How does a small helical protein grip a surface where acidic side chains, which prefer to stay in water, lie beside aromatic rings, which prefer to be covered? That was the problem posed by this site on a DUF2750 domain-containing protein from Acinetobacter. All structures and binding outcomes described here were predicted by computer, not measured.

The target sequence: MKLTISDEDGFIAIVNNERYQTFVDEDWQFEQLIEHFKKQIQQQHLILWQTNEWGGGVWNIEVIQDVNLLEGQHQFKQLIQVSNQKLYLSNYTDLTMAAQFVDERIPSKDNQQLFVELANGLYQVTVSNLFEKDDADSVEEFDEDAIHFQICIEPYSGDLSVEQTATIHWFEEEI

The starting minibinder, 64 residues long: MTRRQRKLLLIYILQAREYLREMGLYEELMRIVEDEDVDSEEAERILDAVRAIAHREFIEELKR

Modelled complex:
Amino acid sequence: MKLTISDEDGFIAIVNNERYQTFVDEDWQFEQLIEHFKKQIQQQHLILWQTNEWGGGVWNIEVIQDVNLLEGQHQFKQLIQVSNQKLYLSNYTDLTMAAQFVDERIPSKDNQQLFVELANGLYQVTVSNLFEKDDADSVEEFDEDAIHFQICIEPYSGDLSVEQTATIHWFEEEI
Amino acid sequence: MTRRQRKLLLIYILQAREYLREMGLYEELMRIVEDEDVDSEEAERILDAVRAIAHREFIEELKR
């Protein structure tokens, strides 16, 4: 399955839109927004990662409902709950709008078709970066038509008490 | 400006609040958010500029 998402800020996400909490503080500090994202990640409602350092792009994403077979260098795994038979692909703009304004929800109109249908339950998601973000010596141009990320979604049958780190991936980790 | 543009502008103004105050721009930008006289083309230019500032603040804040 191939999905394409526009991203203005350099961050995209997988979200349980049913359980993603709306934050309604119209006069907040920026740190409160970041704490909100981290709480949603810890509660397994959100997976959030940096795409690039230049404020986004248009990303082609392959979604696979099967075991991860890639040997890529830049991967992470994270748990997420499914509670309304869907996971949405989302971005920083949509997450922040839904957190800040009472009348904003995920999905936004522009992204309302960017979902995967899944049975309810706990899943392990493997996100793989398939392009070179920072190859200053490369003469190759960025390929708009390539797959930039792969998302493998598989049912999680391990320990239900597994602690999940509240991490915004490839942003807060040394790469 | 459209209602969506106003919301977006507010998001990025609040994200970059400290830096915008240091530049002496915060109060003016908050007035613009409330001003219905700004047309959509001008609003988009303002949004692009503030978004760029806010994006840099987001990156720097999380790397601390």
């Amino acid at each position: 399955m191939k999905l394409t998402i526009s991203d203005e800020d350099g961050f995209i996400a997988i979200v349980n839109n049913e359980r993603y909490q709306t934050f309604v503080d119209e006069d907040w500090q920026f740190e409160q927004l970041i704490e909100h994202f981290k709480k949603q990640i810890q509660q397994q409602h959100l997976i959030l990662w940096q795409t690039n350092e230049w404020g986004g792009g248009v990303w082609n994403i392959e979604v696979i409902q099967d075991v991860n077979l890639l040997e890529g260098q830049h991967q992470f795994k994270q748990l997420i709950q499914v509670s309304n038979q869907k996971l949405y692909l989302s971005n920083y703009t949509d997450l922040t709008m839904a957190a800040q304004f009472v009348d904003e929800r995920i999905p936004s109109k522009d992204n309302q078709q960017l979902f995967v249908e899944l049975a309810n339950g706990l899943y392990q998601v493997t996100v793989s970066n398939l392009f070179e973000k920072d190859d200053a010596d490369s003469v190759e141009e960025f390929d708009e038509d390539a797959i930039h990320f792969q998302i493998c979604i598989e049912p999680y049958s391990g320990d239900l008490s597994v602690e999940q780190t509240a991490t915004i991936h490839w942003f807060e980790e040394e790469i | 400006m459209t209602r969506r543009q106003r919301k977006l502008l507010l998001i990025y103004i609040l994200q970059a609040r400290e830096y915008l105050r240091e530049m002496g721009l915060y109060e003016e930008l908050m007035r613009i958010v409330e001003d219905e006289d700004v047309d959509s083309e001008e609003a988009e230019r303002i949004l692009d500029a503030v978004r760029a500032i806010a994006h840099r603040e987001f990156i720097e804040e999380l790397k601390r």

The binder met the target with its first and third helices. In each round, a script applied several swaps to the best design so far, called the baseline. Swapped residues always belong to the binder, and their contact partners to the target.

Round 1 tried L14R/H55R. Leu14 only grazed the target around Trp28, while His55 lay against Gly55 and hydrogen-bonded to the Glu53 backbone. With these swaps, recognition of the target was predicted to continue essentially unaltered. Arg14 rested on Glu26 and Trp28 and bonded to Gln100; Arg55 touched Trp54 and Gly55 but lacked the backbone bond. Gains and losses may have cancelled, and the starting design remained the baseline.

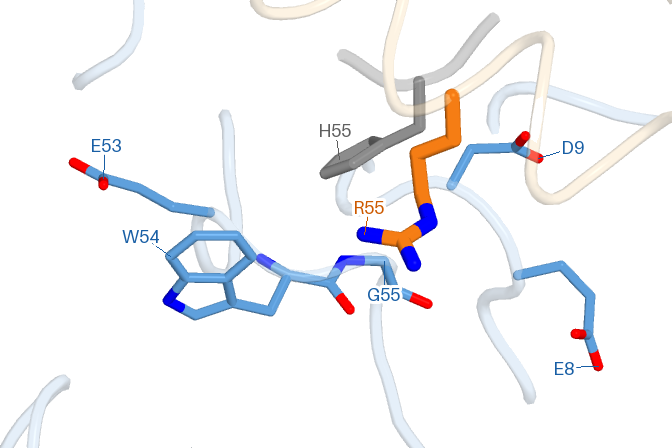
H55R, with the old side chain in gray, the new one in orange, and target residues including Glu53, Trp54 and Gly55 in blue. The close-ups each come from a single predicted structure, whose polar contacts are dashed; the discussion ignores those that don't recur across predictions.

Round 2 brought K7R/L62F. Lys7 lay along the target's Met97, Phe101 and Glu104, forming salt bridges with Asp103 and Glu104, and Leu62 touched Phe171. In the model, the variant seemed to bind about as strongly as the baseline. Arg7 reproduced the lysine's contacts, while Phe62 met Phe11, Ile168 and Trp170, apparently trading one hydrophobic contact surface for another.

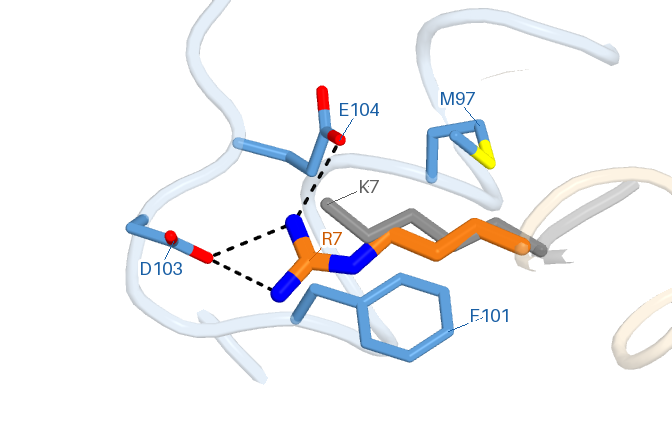
K7R beside the target's Met97, Phe101, Asp103 and Glu104.

In round 3, K7T/E61R replaced that same lysine and Glu61, which sat near the like-charged Glu31 of the target. The computed outcome for binding was a steep decline. Thr7 kept Met97 and Phe101 but no longer reached the acids, and Arg61 touched Phe30 and paired with Glu31. Elsewhere, binder Leu10 left Phe101 and binder Tyr12 lost its hydrogen bond to Thr93, so a loosened first helix may have outweighed the new salt bridge.

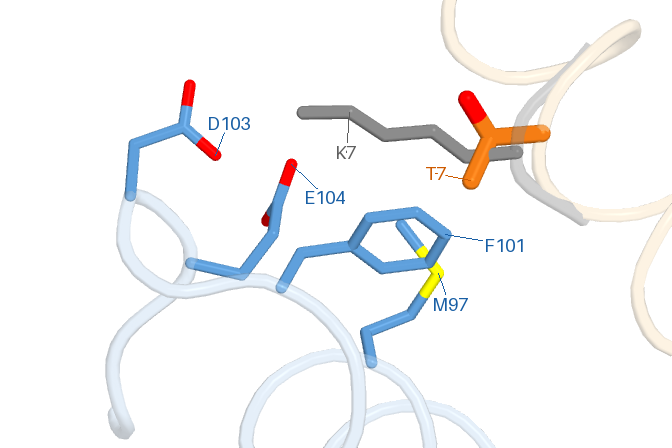
K7T with the target's Met97, Phe101, Asp103 and Glu104.

Round 4 combined K7F/I11H/I59E. One turn from Lys7, Ile11 nestled among the target's Thr96, Met97, Gln100 and Phe101; Ile59 merely brushed Gln50. Predicted affinity turned out lower. Phe7 spread over Trp28, Met97, Gln100 and Phe101, His11 hydrogen-bonded to Tyr92, and Glu59 made little contact. Giving up the isoleucine's packing was a plausible cost, though binder Tyr12 and Gln15 also lost hydrogen bonds.

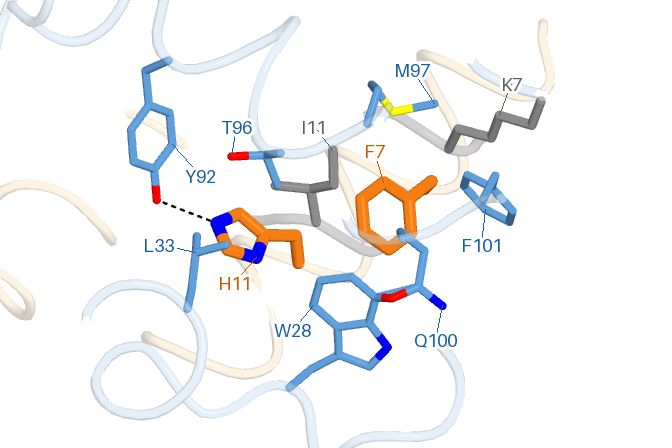
K7F and I11H among the target's Trp28, Tyr92, Met97 and Phe101.

Round 5 applied R3H/Q15F/E61K. Arg3 formed a salt bridge with the target's Asp103, Gln15 touched Phe30 and hydrogen-bonded to Tyr92, and Glu61 still neighbored Glu31. Once these swaps were made, recognition was expected to deteriorate. His3 found no lasting partner, Phe15 lay against Trp28 and Phe30, and Lys61 scarcely reached Glu31. The added ring perhaps could not repay the lost bond to Tyr92.

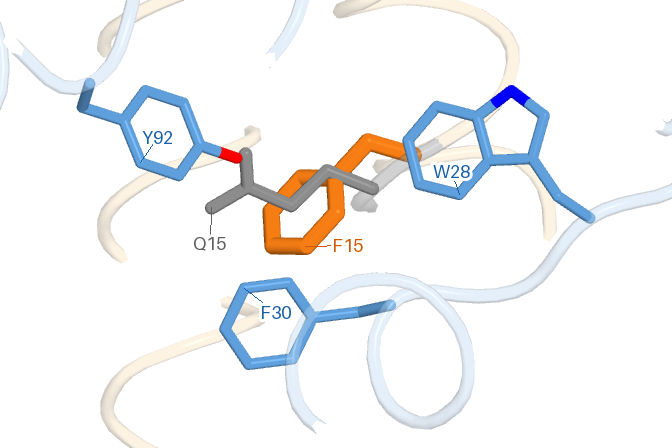
Q15F next to the target's Trp28, Phe30 and Tyr92.

Round 6, R3D/L14K/E61N, revisited Arg3 at the target's Asp103, the loosely placed Leu14, and Glu61 near Glu31. The modelled variant appeared to bind about as well as the baseline. Asp3 faced the like charges of Asp103 and Glu104, Lys14 touched Trp28 and bonded to the Glu26 backbone, and Asn61 had no stable partner. Either the Arg3 salt bridge mattered little or the other swaps made up for it.

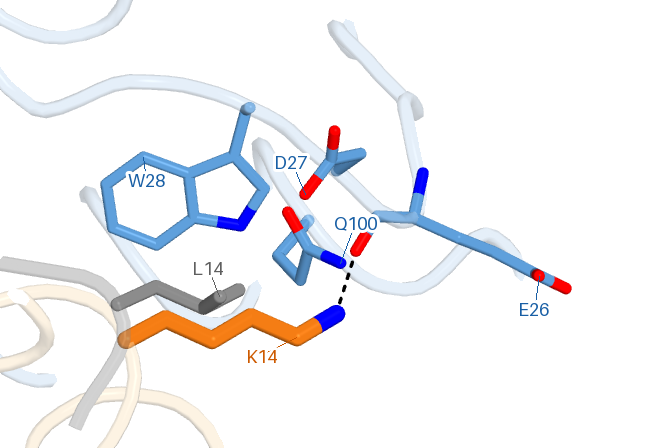
L14K near the target's Glu26, Asp27, Trp28 and Gln100.

Round 7 changed the binder by Q15T/R51G/H55Y. Gln15 bonded to the target's Tyr92, Arg51 lay against Glu8 in a salt bridge, and His55 held the Glu53 backbone. The predicted result was a decline in binding. Thr15 preserved the glutamine's contacts, and Tyr55 covered Asp9 and the stretch from Glu53 to Gly55, bonding to the Asn52 and Glu53 backbones. Gly51, however, let go of Glu8. That loss, and glycine's tendency to weaken helices, offered a likely explanation.

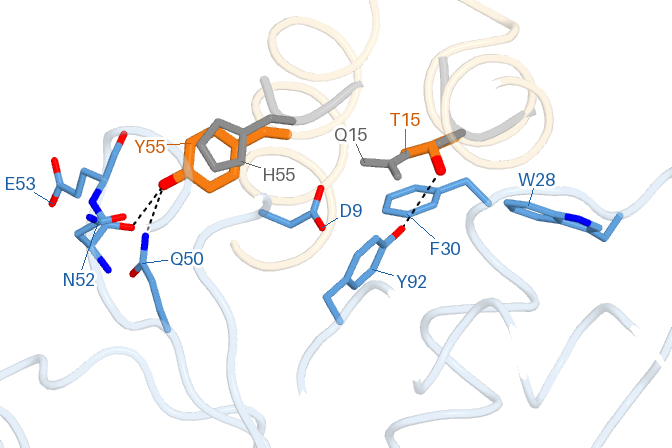
H55Y and Q15T with the target's Asp9, Phe30, Asn52, Glu53 and Tyr92.

Round 8 tested R3K/L8W/R51Y. Arg3 and Arg51 paired with the target's Asp103 and Glu8, respectively, and Leu8 rested on Met97. Computed affinity came out far lower. Lys3 kept its salt bridge, Trp8 touched Thr93 and Met97, and Tyr51 stayed against Glu8 with a backbone hydrogen bond in place of the charge pair. The missing charge may have hurt, as may crowding near Thr93, which lost its bond to binder Tyr12.

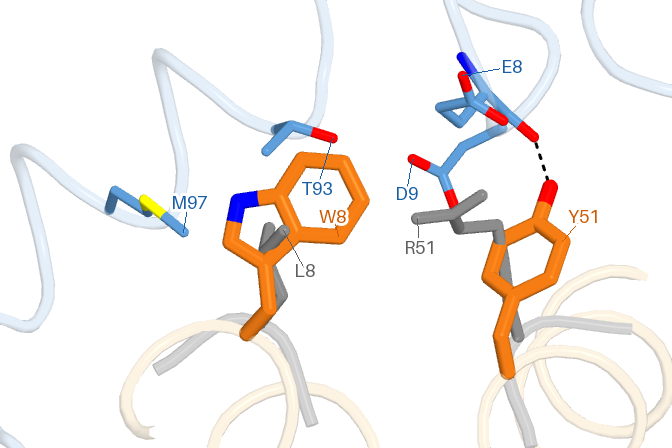
R51Y and L8W beside the target's Glu8, Asp9, Thr93 and Met97.

Round 9 made K7Q/H55Y, replacing the lysine that bridged to the target's Asp103 and Glu104 and the histidine at the Glu53 backbone. With this pair, recognition was predicted to improve, and the variant became the baseline. Gln7 kept Met97 and Phe101 and hydrogen-bonded to Glu104, suggesting that this position did not need a charge. Tyr55 lay over Asp9, Glu53 and Trp54 and bonded to Gln50 and the Asn52 and Glu53 backbones. Binder Leu14 and Gln15 also gained packing. The broader fit may have helped, though neither swap was tested alone.

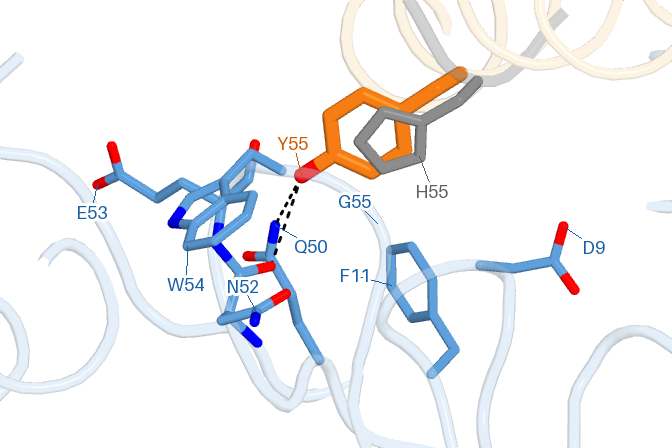
H55Y against the target's Asp9, Gln50, Asn52, Glu53 and Trp54.

Round 10 introduced Y12R/L14G. Tyr12 hydrogen-bonded to the target's Asp9 and Thr93, and Leu14 now leaned on Asp27 and Trp28. By the prediction, this variant bound far less strongly than the baseline. It could not be placed reliably on the target, so its contacts were unknown. Losing the tyrosine's bonds while putting glycine within a helix could have unsettled the interface.

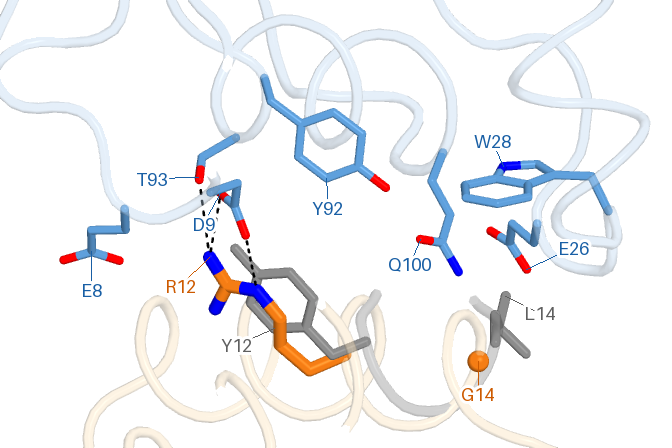
Y12R and L14G with the target's Asp9, Trp28 and Thr93.

In round 11 the change was Q7R/F58Y. Gln7 bonded to the target's Glu104, and Phe58 occupied a hydrophobic pocket formed by Phe11, Phe30, Ile34 and Tyr92. The modelled outcome was weaker binding. Arg7 restored the salt bridges to Asp103 and Glu104, but Tyr58 lost touch with Tyr92. Since arginine had been tolerated in round 2, suspicion fell on the new hydroxyl, a polar group that is costly to bury.

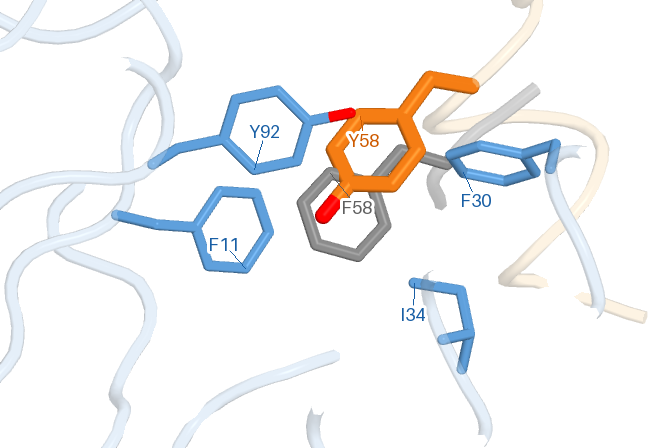
F58Y among the target's Phe11, Phe30, Ile34 and Tyr92.

Round 12 tried Y55Q/E61Q. Tyr55 held its network around the target's Glu53, while Glu61 touched Phe30 and Ile34, close to Glu31. Predicted affinity turned out roughly unchanged, and the baseline stayed. Gln55 bonded to the Glu8 backbone instead, and Gln61 kept Phe30 without the charge repulsion. The tyrosine's network thus looked replaceable, at least alongside a neutral residue at 61.

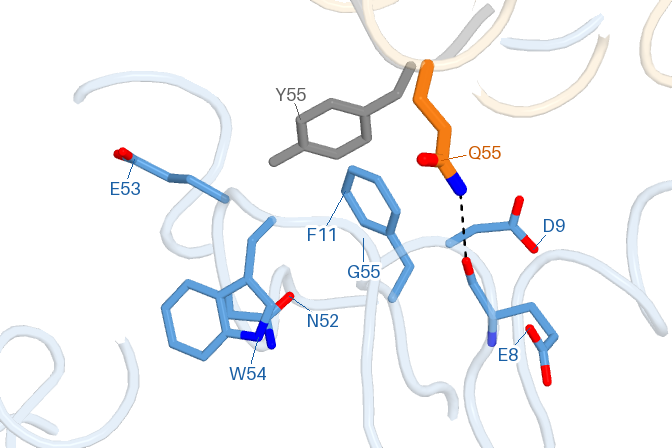
Y55Q near the target's Glu8, Asp9, Glu53 and Trp54.

Round 13 applied L10M/L14R/R17V. Leu10 touched the target's Phe101, Leu14 lay on Asp27 and Trp28, and Arg17 both paired with Asp27 and bonded to the Trp28 backbone. Given these swaps, recognition was expected to deteriorate sharply. No trustworthy binding arrangement emerged. Arg14 had been tolerated in round 1 and methionine resembles leucine, which made the loss of Arg17 the leading, but unproven, suspect.

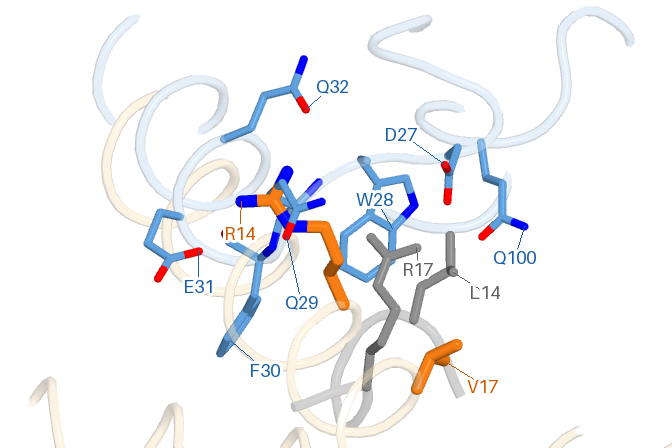
L14R and R17V, with the variant laid onto the earlier design's pose, beside the target's Asp27, Trp28 and Gln100.

Round 14 brought Q7H/L10T/L14F. Gln7 and Leu10 shared the target's Phe101, and Leu14 spanned Asp27 and Trp28. The computed variant seemed to bind much less strongly than the baseline. Yet His7 and Thr10 retained their predecessors' partners, and Phe14 kept Trp28 while releasing Asp27. Binder Gln15 and Leu62 lost packing on Trp28 and Trp170, respectively, but the contacts did not readily explain so large a drop.

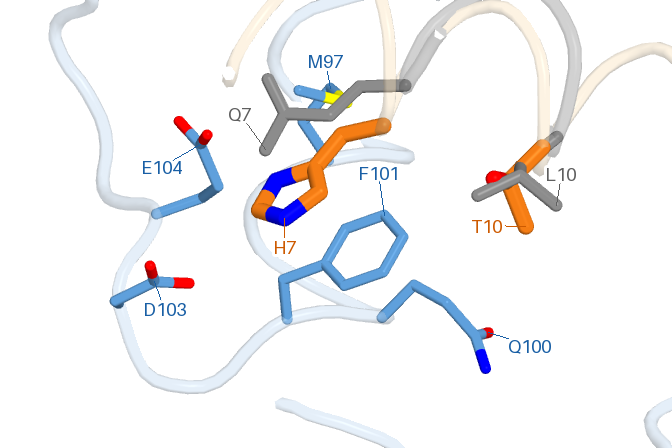
Q7H and L10T beside the target's Met97, Phe101 and Glu104.

Round 15 altered the binder by L14I/E61R/L62A. Leu14 touched the target's Asp27 and Trp28, Glu61 touched Phe30 and Ile34, and Leu62 sat among Phe11, Ile168 and Trp170. The predicted consequence was a decline in binding. Ile14 kept only Trp28, Arg61 bridged to Glu31, and Ala62 met Ile34 and Trp170. Both position 62 and binder Ile59 had left Phe11, so reduced hydrophobic cover possibly cost more than the charge pair returned.

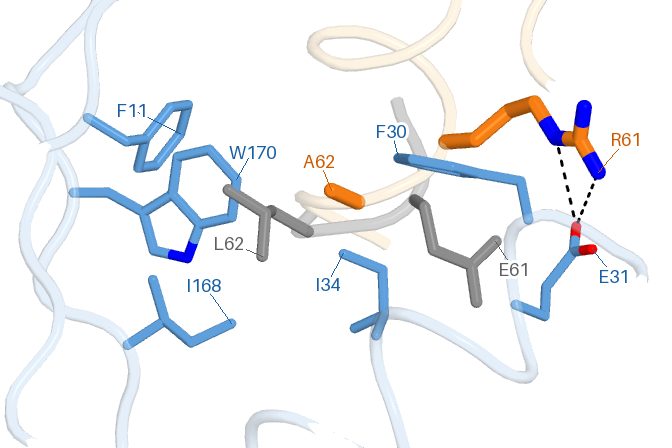
L62A and E61R with the target's Phe11, Glu31, Ile34, Ile168 and Trp170.

Round 16 combined Y19F/Y55N/F58L. Tyr19 had no regular partner, Tyr55 covered the target's loop around Glu53, and Phe58 sat among Phe11, Phe30, Ile34 and Tyr92. Modelled affinity came out higher, and all three swaps entered the baseline. Phe19 stayed out of contact, Asn55 bonded to the Glu8 backbone, and Leu58 kept the aromatic partners without Ile34. Leucine may have fitted the pocket more comfortably, but the contacts showed no clear gain, and no single swap could be credited.

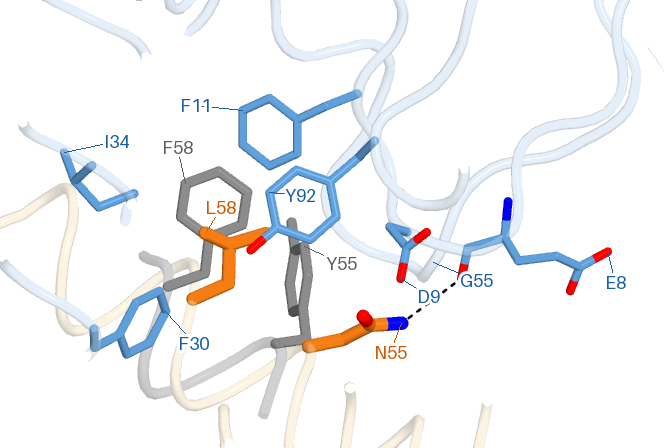
Y55N and F58L with the target's Glu8, Phe11, Phe30 and Tyr92.

Round 17 tested R51L/L58F/E61N. Arg51 paired with the target's Glu8, Leu58 lay in the aromatic pocket, and Glu61 touched Phe30. With these swaps in place, recognition was predicted to deteriorate greatly. Leu51 touched Glu8 without a salt bridge, Phe58 had the same partners as the leucine, and Asn61 disengaged. Because Phe58 and Asn61 had been tolerated together in round 6, the lost charge at 51 was the likeliest cause.

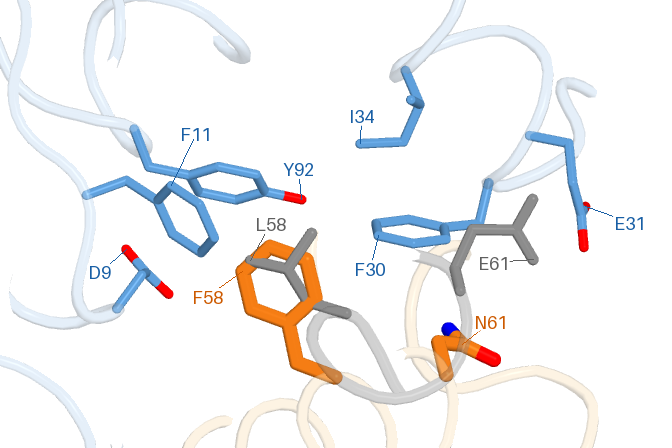
L58F and E61N near the target's Phe11, Phe30, Glu31 and Tyr92.

The best design was the one from round 16. It differed from the start by K7Q/Y19F/H55N/F58L and was predicted to bind far better, with a confidently modelled interface.

Its sequence: MTRRQRQLLLIYILQAREFLREMGLYEELMRIVEDEDVDSEEAERILDAVRAIANRELIEELKR

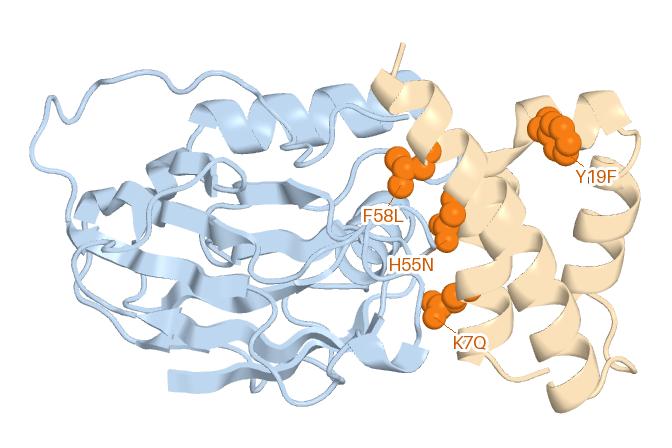
The whole final complex, with the target in pale blue, the binder in pale orange, and side chains that differ from the start as orange spheres.

Overall, the predictions favored a binder that covered this target's hydrophobic surfaces with aliphatic side chains and placed polar anchors around them. On the first helix, that meant Leu10 and Ile11 on the patch around the target's Phe101, and Leu14 on Trp28, although long basic residues were tolerated at 14. Gln7, Tyr12 and Gln15 supplied hydrogen bonds to Glu104, to Asp9 and Thr93, and to Tyr92, respectively, while Arg17 paired with Asp27. On the third helix, the predictions favored Arg51 against the target's Glu8, an amide at 55 reaching the Glu8 backbone, with tyrosine a workable alternative on the Glu53 loop, and leucines at 58 and 62 around Phe11.

Because swaps came in groups, the warnings remained inferences. Every variant lacking Arg51 was predicted to bind worse, as were those that removed binder Tyr12 or Arg17, introduced glycine into a helix, added polarity at binder positions 11 or 58, or shrank Leu62. Nor did this acidic target reward positive charge everywhere: no variant that put a basic residue at 61, opposite its Glu31, matched the baseline in predicted binding.